Minibinder edits against an Actinoplanes DUF1918 domain-containing protein

The surface the binder covers is an exposed, largely hydrophobic β-strand and its neighbouring loops on a DUF1918 domain-containing protein from Actinoplanes. The 77-residue minibinder pairs a strand of its own with this edge and lays its first helix alongside. All structures and binding effects described here are computed, not measured.

Target sequence: MHAYIGDRLVIESLRPDVPTRISVIVGVSRPGGHPPYQVRWTSGGHVTLIIPGPDARLEPLPRAGDKVTQP

Starting binder: QSYYDIILDGMIKMVRSLPPGSPIKIILQPEGPPEEKERNLEKSIKTLKELSAKLLERIKKEGLADKVSEISPEVLN

This is the structural model for those sequences.
Amino acid sequence: MHAYIGDRLVIESLRPDVPTRISVIVGVSRPGGHPPYQVRWTSGGHVTLIIPGPDARLEPLPRAGDKVTQP
Amino acid sequence: QSYYDIILDGMIKMVRSLPPGSPIKIILQPEGPPEEKERNLEKSIKTLKELSAKLLERIKKEGLADKVSEISPEVLN
């Protein structure tokens, strides 16, 4: 897994009663963007260091000026 | 060097850059298939306890205690 600052880290649970959690990568300490990551939750300001599992995925940061073109 | 030793090195680098008195939460996701959920959770709790203890030890040894007000481990299930 290779993360860049600004990417969204999405954590989906296999349990149906657990909501998907979304955070933003605000720190990486290793070359190549490998774990661990420092993240910020959408509602929180606490420093959170995360070791993601197989159910975690990255959504790249949308670039400024990037336009969504529908086929 | 084991995967979690590499993880510890990365965490220490992040701790060095924190403001003094930062409360830290460490989150680990369980691995493995859902039919082994309870076993995977137990393993993850044990791993996270060991990782947290090693992190605290490194923080003290490297003189970083002023950076951290608490360490709050959590396993996401």

At the start, binder Lys25, Ile27 and Gln29 form backbone hydrogen bonds along target Val47, Leu49 and Ile51. Edits always refer to the binder, and each candidate is built from and compared with the baseline, the best design so far.

1. p.Ile24Val + p.Ile26Ala + p.Glu74Gln is predicted to be very harmful. In the baseline, strand residue Ile24 rests on target Leu49, Ile26 grazes it, and loop residue Glu74 has no stable partner. The candidate has no reliable pose. Shortening both isoleucines may remove support from the strand, though the edits are not separated.

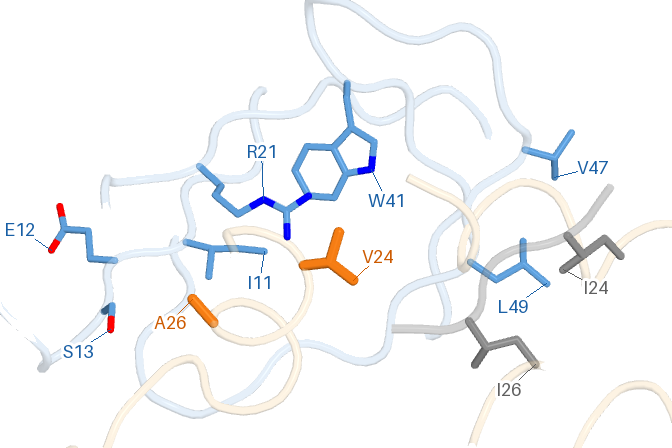
p.Ile24Val + p.Ile26Ala overlaid on the baseline pose, with old side chains gray, new ones orange, and target residues, including Trp41, Val47 and Leu49, blue. Dashes in these pictures mark polar contacts in a single prediction; the text goes by what most predictions agree on, which may be fewer bonds.

2. p.Tyr4His + p.Gly10Asp + p.Ile27Met is predicted to be harmless, leaving the baseline unchanged. Met27 preserves isoleucine's contacts with target Trp41, Thr48 and Ile50. Asp10 gains a salt bridge to target Arg30, while binder Ile6 loses that arginine, Ile7 loses target Pro35, and position 4 stops brushing target Ile51. Gains and losses along the helix may cancel.

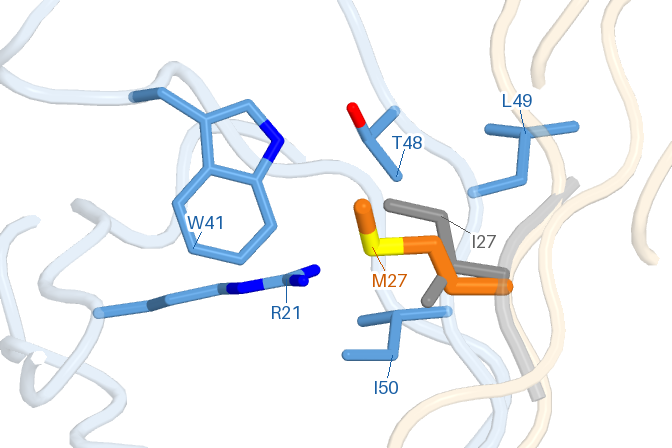
p.Ile27Met beside target Trp41, Thr48 and Ile50.

3. p.Tyr4Leu + p.Gln29Arg + p.Asn77Ser has a strongly negative predicted effect. Baseline Gln29 lies against target Ile11 and Pro52 and hydrogen-bonds to the Gly53 backbone; binder Tyr4 and Asn77 make only glancing contacts. The candidate cannot be placed with confidence, so no new contacts identify the cause.

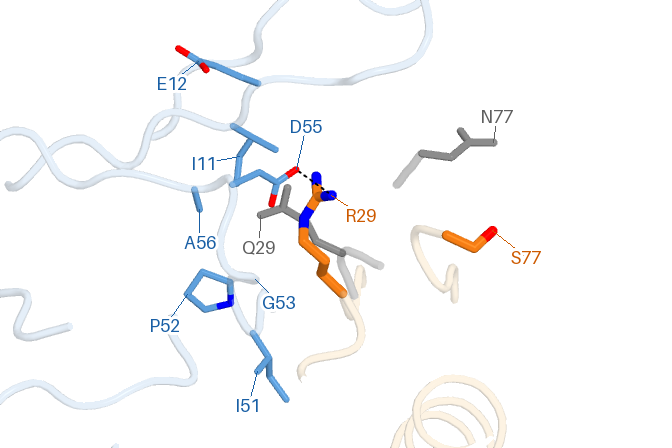
p.Gln29Arg + p.Asn77Ser with target Ile11, Pro52, Gly53 and Asp55.

4. p.Gln29Arg + p.Lys37Arg + p.Leu51Asn is predicted to be helpful and becomes the baseline. Both arginines form salt bridges with target Asp55. Position 37, in the second helix, no longer sits near the like-charged target Arg15, although Arg29 now approaches target Arg21. Binder Asn51 gives up a faint contact with target Ile51. Charge pairing plausibly explains the gain, but no edit is isolated. Arg29, also present in candidate 3, can evidently be accommodated.

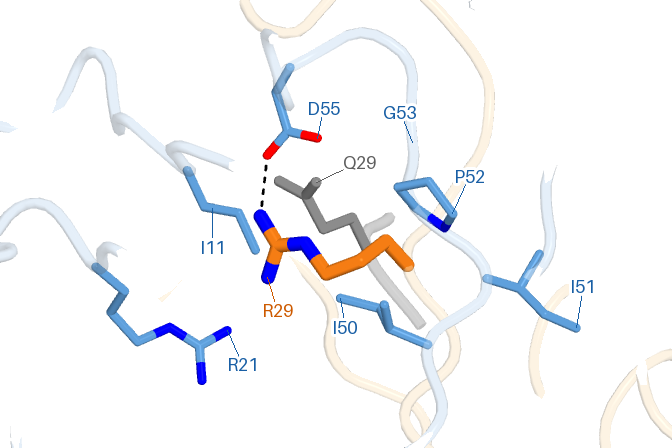
p.Gln29Arg among target Ile11, Arg21, Pro52 and Asp55.

5. For p.Ile27Tyr, the predicted effect is strongly negative. Ile27 fits against target Trp41, Thr48 and Ile50 in the middle of the paired strand. With tyrosine, no dependable pose emerges, suggesting that a rigid ring with a polar tip fits this space poorly.

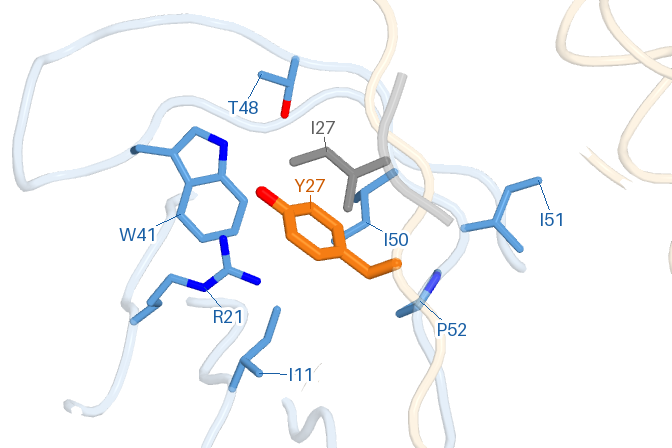
p.Ile27Tyr overlaid on the baseline pose near target Trp41, Thr48 and Ile50.

6. p.Leu28Phe + p.Glu38Tyr + p.Asn77Val is predicted to be very harmful. Baseline Leu28 contacts target Ile51, Glu38 skims target Arg15, and Asn77 makes a backbone hydrogen bond with that arginine. The new binding mode is uncertain. Crowding by Phe28 is one possibility, but it is not tested alone.

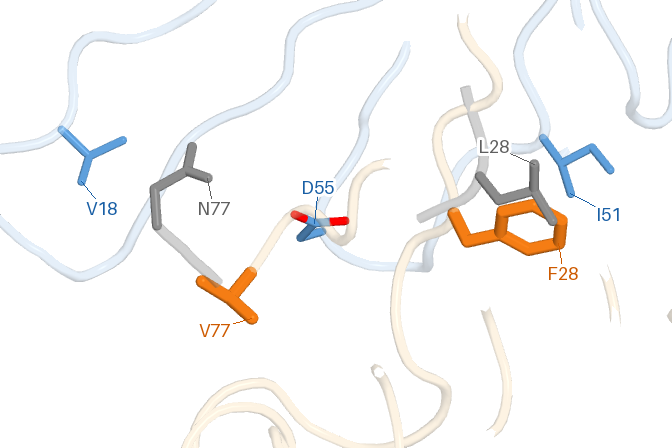
p.Leu28Phe + p.Asn77Val overlaid on the baseline pose with target Val18, Ile51 and Asp55.

7. p.Ile26Val has a large negative predicted effect. Ile26 leans on target Leu49 in this baseline, and removing a single methylene leaves no credible pose. Isoleucine's extra reach may be needed to cover Leu49 or to brace the binder's own strand.

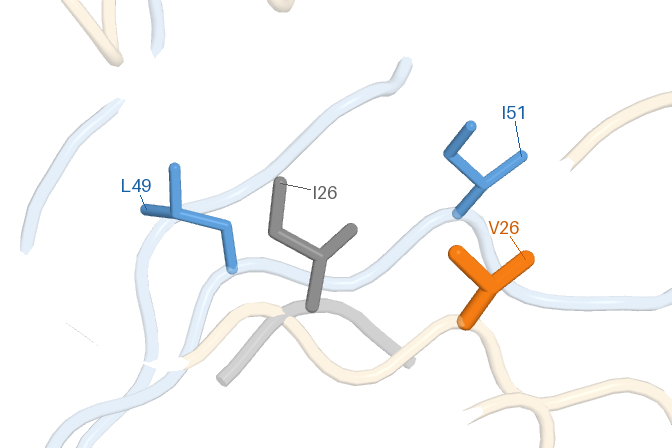
p.Ile26Val overlaid on the baseline pose beside target Leu49 and Ile51.

8. p.Ile27Leu is predicted to be harmful. Leucine keeps target Ile50 and reaches Ile11, but loses Trp41, Thr48 and the backbone pairing with Leu49. Binder Ile26 and Leu28 also lose their target packing. Since volume is unchanged, shape probably matters: leucine branches farther from the backbone and may seat the strand differently.

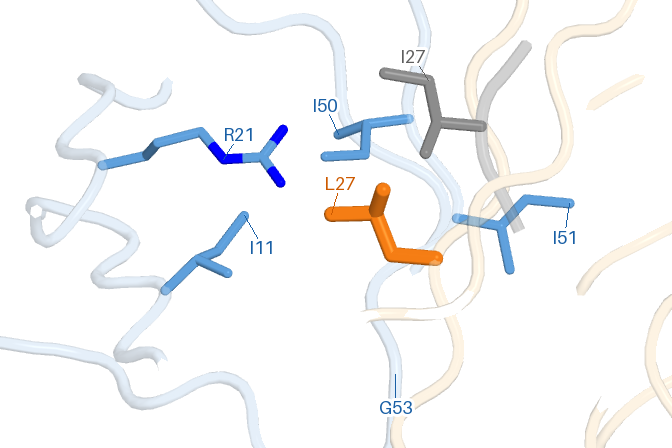
p.Ile27Leu near target Ile11, Ile50 and Ile51, with the old binder overlaid on the new pose.

9. p.Ile24Met has a strongly positive predicted effect and is carried forward. Ile24 contacts target Thr48 and Leu49; methionine adds Val47, and binder Lys25 now settles against target Thr48. The longer, flexible side chain appears to improve hydrophobic coverage at this end of the strand.

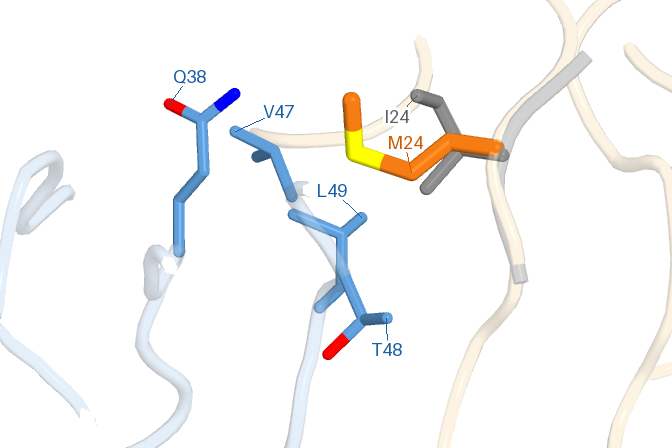
p.Ile24Met alongside target Val47, Thr48 and Leu49.

10. p.Met14Phe + p.Met24Ile + p.Ile27Thr is predicted to be very harmful. Phe14 extends the helix's contacts to target Gly27 and Val28, but Ile24 retains only target Leu49. Thr27 hydrogen-bonds to target Thr48, while binder positions 27 and 29 both lose backbone pairing with target Ile51. A frayed strand pairing may outweigh the wider helix contact, with no single edit clearly responsible.

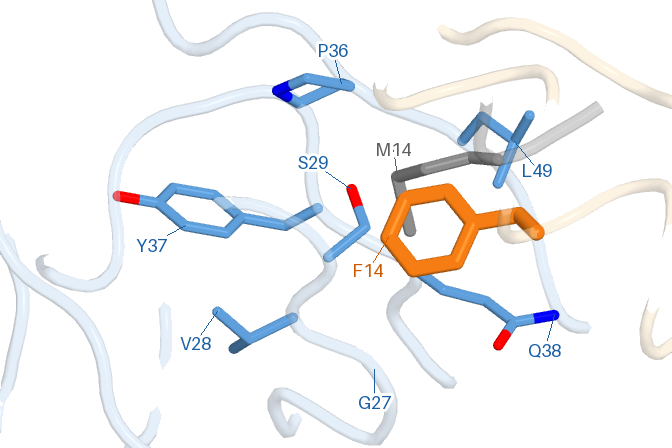
p.Met14Phe among target Gly27, Val28, Pro36, Tyr37 and Leu49.

11. The predicted effect of p.Tyr3Glu is strongly negative. Neither side chain at this first-helix position contacts the target consistently. Elsewhere, binder Met24 loses target Thr48, and binder Arg37 loses its salt bridge to target Asp55. The effect seems indirect, and the contacts do not explain how it arises.

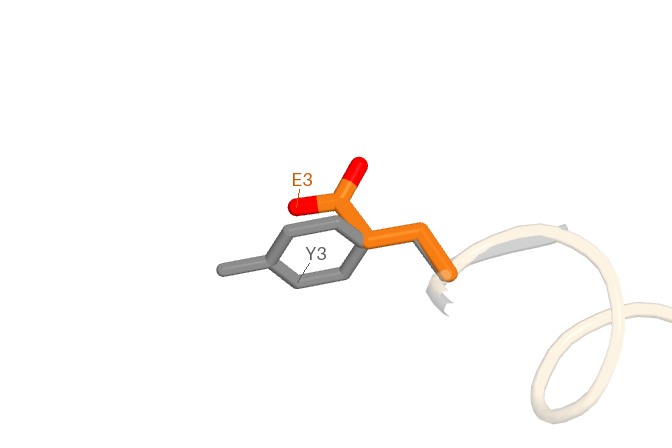
p.Tyr3Glu, with no target residue near enough to draw.

12. p.Gly10Trp is predicted to be very harmful. Gly10 sits where the first helix makes a backbone hydrogen bond to target Ser29. The tryptophan candidate lacks a trustworthy pose, probably because an indole ring is too large for such a close approach.

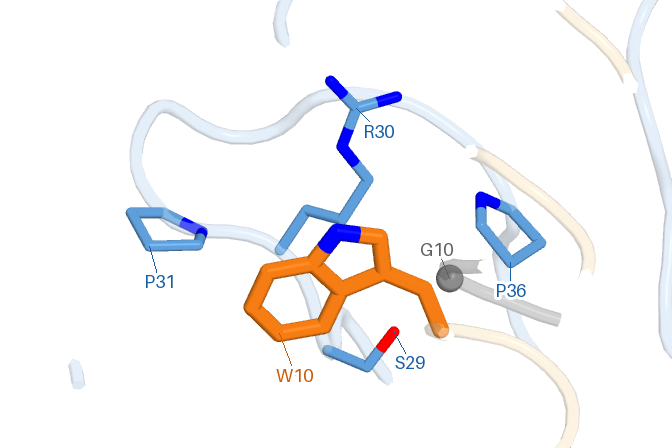
p.Gly10Trp beside target Ser29, Arg30 and Pro36.

13. p.Gly10Asp + p.Ile27Thr + p.Arg37Glu has a large negative predicted effect. Asp10 again pairs with target Arg30. The smaller, polar Thr27 keeps its backbone bonds but loses target Trp41 and Thr48, and reversing the charge at position 37 removes its bridge to target Asp55. These losses are likelier causes than Asp10, which is tolerated in candidate 2.

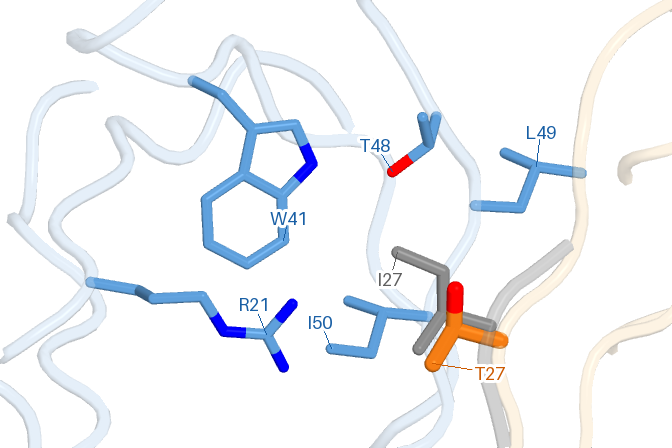
p.Ile27Thr with target Trp41, Thr48 and Ile50.

14. p.Met14Arg + p.Ile26Val + p.Asn77Asp is predicted to be very harmful. Baseline Met14 nestles among target Ser29, Pro36, Tyr37, Gln38 and Leu49, whereas binder Asn77 has no lasting contact. No reliable pose remains. Burying a charge at position 14 could be costly, but Val26 alone gives a similar result in candidate 7, so arginine's share is unknown.

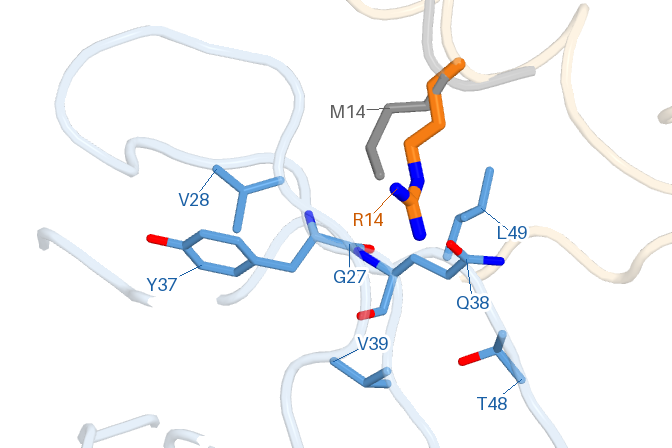
p.Met14Arg overlaid on the baseline pose near target Tyr37, Gln38 and Leu49.

15. p.Ile7Met + p.Met24Ile + p.Glu31Gln is predicted to be very helpful, and all three edits enter the baseline. Met7 keeps target Ile51 and also reaches Pro35. Where Glu31 only brushes target Pro54, Gln31 hydrogen-bonds to the target Pro52 backbone, consistent with its amide supplying a donor that glutamate lacks. Either edit could drive the gain. Ile24 now covers target Val47, Thr48 and Leu49 as methionine does, suggesting that coverage matters more than which of the two provides it.

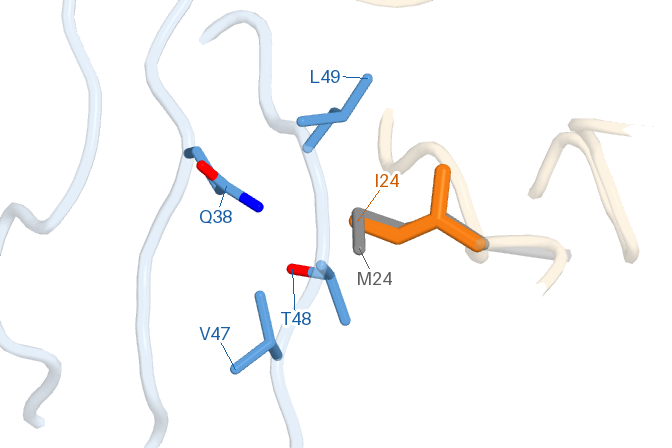
p.Met24Ile alongside target Val47, Thr48 and Leu49.

16. For p.Glu38Phe + p.Glu74Asp + p.Asn77Tyr, the predicted effect is negative. Phe38 loses light contacts with target Leu14 and Arg15, Asp74 preserves glutamate's salt bridge to target Arg21, and Tyr77 makes a backbone hydrogen bond with target Ser13. Binder Arg29 slips off target Ile11, which may contribute, but these modest shifts offer no clear explanation.

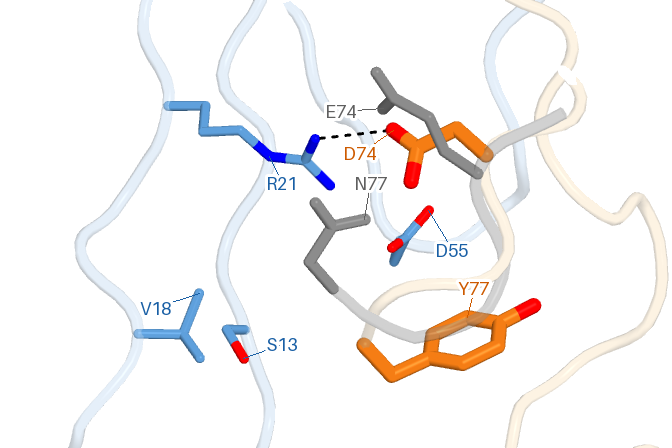
p.Glu74Asp + p.Asn77Tyr with target Ser13, Val18 and Arg21.

17. p.Ile6Asp + p.Ile24Leu + p.Ile26Trp has a strongly negative predicted effect. Baseline Ile6 grazes target Arg30, while binder Ile24 and Ile26 both meet target Leu49. The candidate has no convincing placement. Tryptophan may overfill a position where smaller residues also fare poorly, although the other edits could contribute.

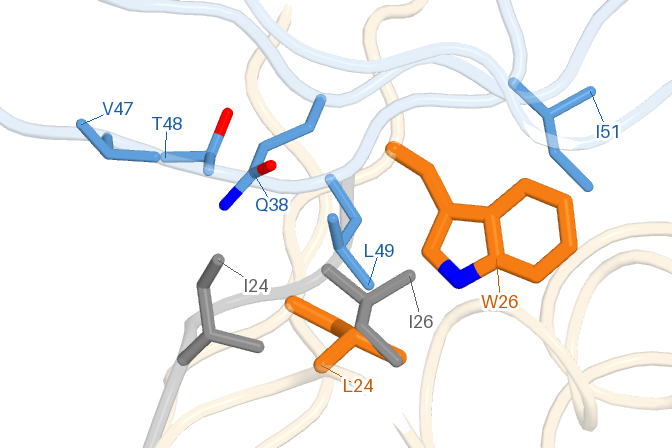
p.Ile24Leu + p.Ile26Trp overlaid on the baseline pose beside target Val47, Leu49 and Ile51.

18. p.Ile27Leu + p.Gln31Glu + p.Glu35Trp is predicted to be harmful. Leu27 retains isoleucine's contacts this time, but binder Lys25 loses target Thr48. Glu31 gives up the hydrogen bond to target Pro52, and Trp35, like the glutamate it replaces, only skims target Leu14. The lost bond and leucine's shape are both plausible causes.

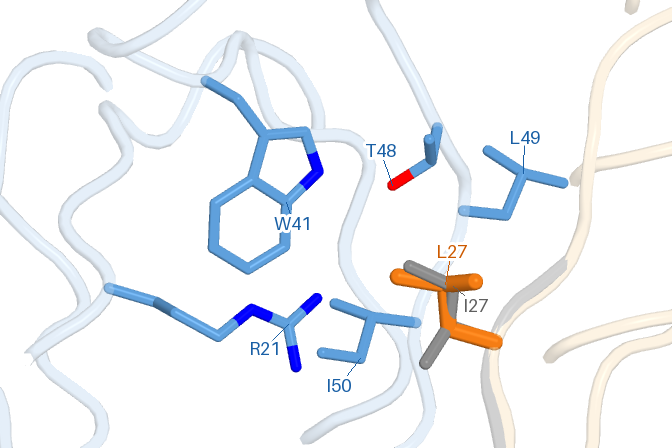
p.Ile27Leu beside target Trp41, Thr48 and Ile50.

The best design overall is candidate 15, predicted to be a large improvement on the start. Its net edits are p.Ile7Met + p.Gln29Arg + p.Glu31Gln + p.Lys37Arg + p.Leu51Asn, and its interface is modelled with confidence.

Final binder: QSYYDIMLDGMIKMVRSLPPGSPIKIILRPQGPPEERERNLEKSIKTLKENSAKLLERIKKEGLADKVSEISPEVLN

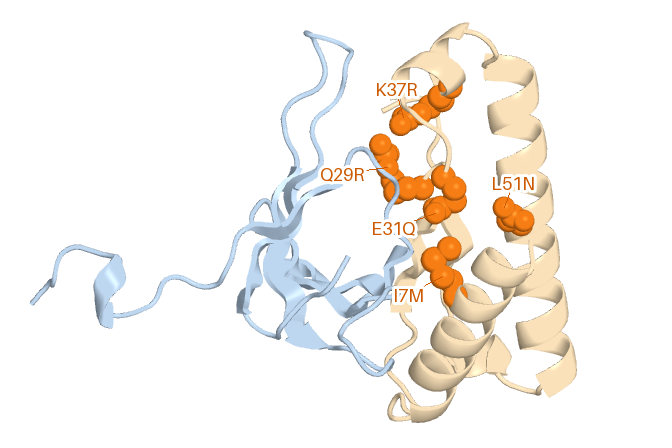
The final complex, with the target pale blue, the binder pale orange, and side chains that differ from the start as orange spheres.

Against this target, the predictions favor a binder strand whose positions 25, 27 and 29 pair with the backbone of target Leu49 and Ile51, supported by closely fitted aliphatic side chains. On the binder, that means isoleucine or methionine at 24, isoleucine at 26, leucine retained at 28, and isoleucine at 27, where methionine also appears tolerable. In the first helix, methionines at 7, 11 and 14 cover the patch spanning target Pro35, Pro36, Leu49 and Ile51.

Around that core, the predictions favor arginines at binder positions 29 and 37 facing target Asp55, a hydrogen-bond donor at 31 for target Pro52, and an acid at 74 near target Arg21, although these preferences come from combined edits. They disfavor shortening binder Ile26, tyrosine or leucine at 27, tryptophan at 10, and glutamate in place of Tyr3. Threonine at 27 and an acid at 37 are also suspect, having appeared only in combinations predicted to be very harmful.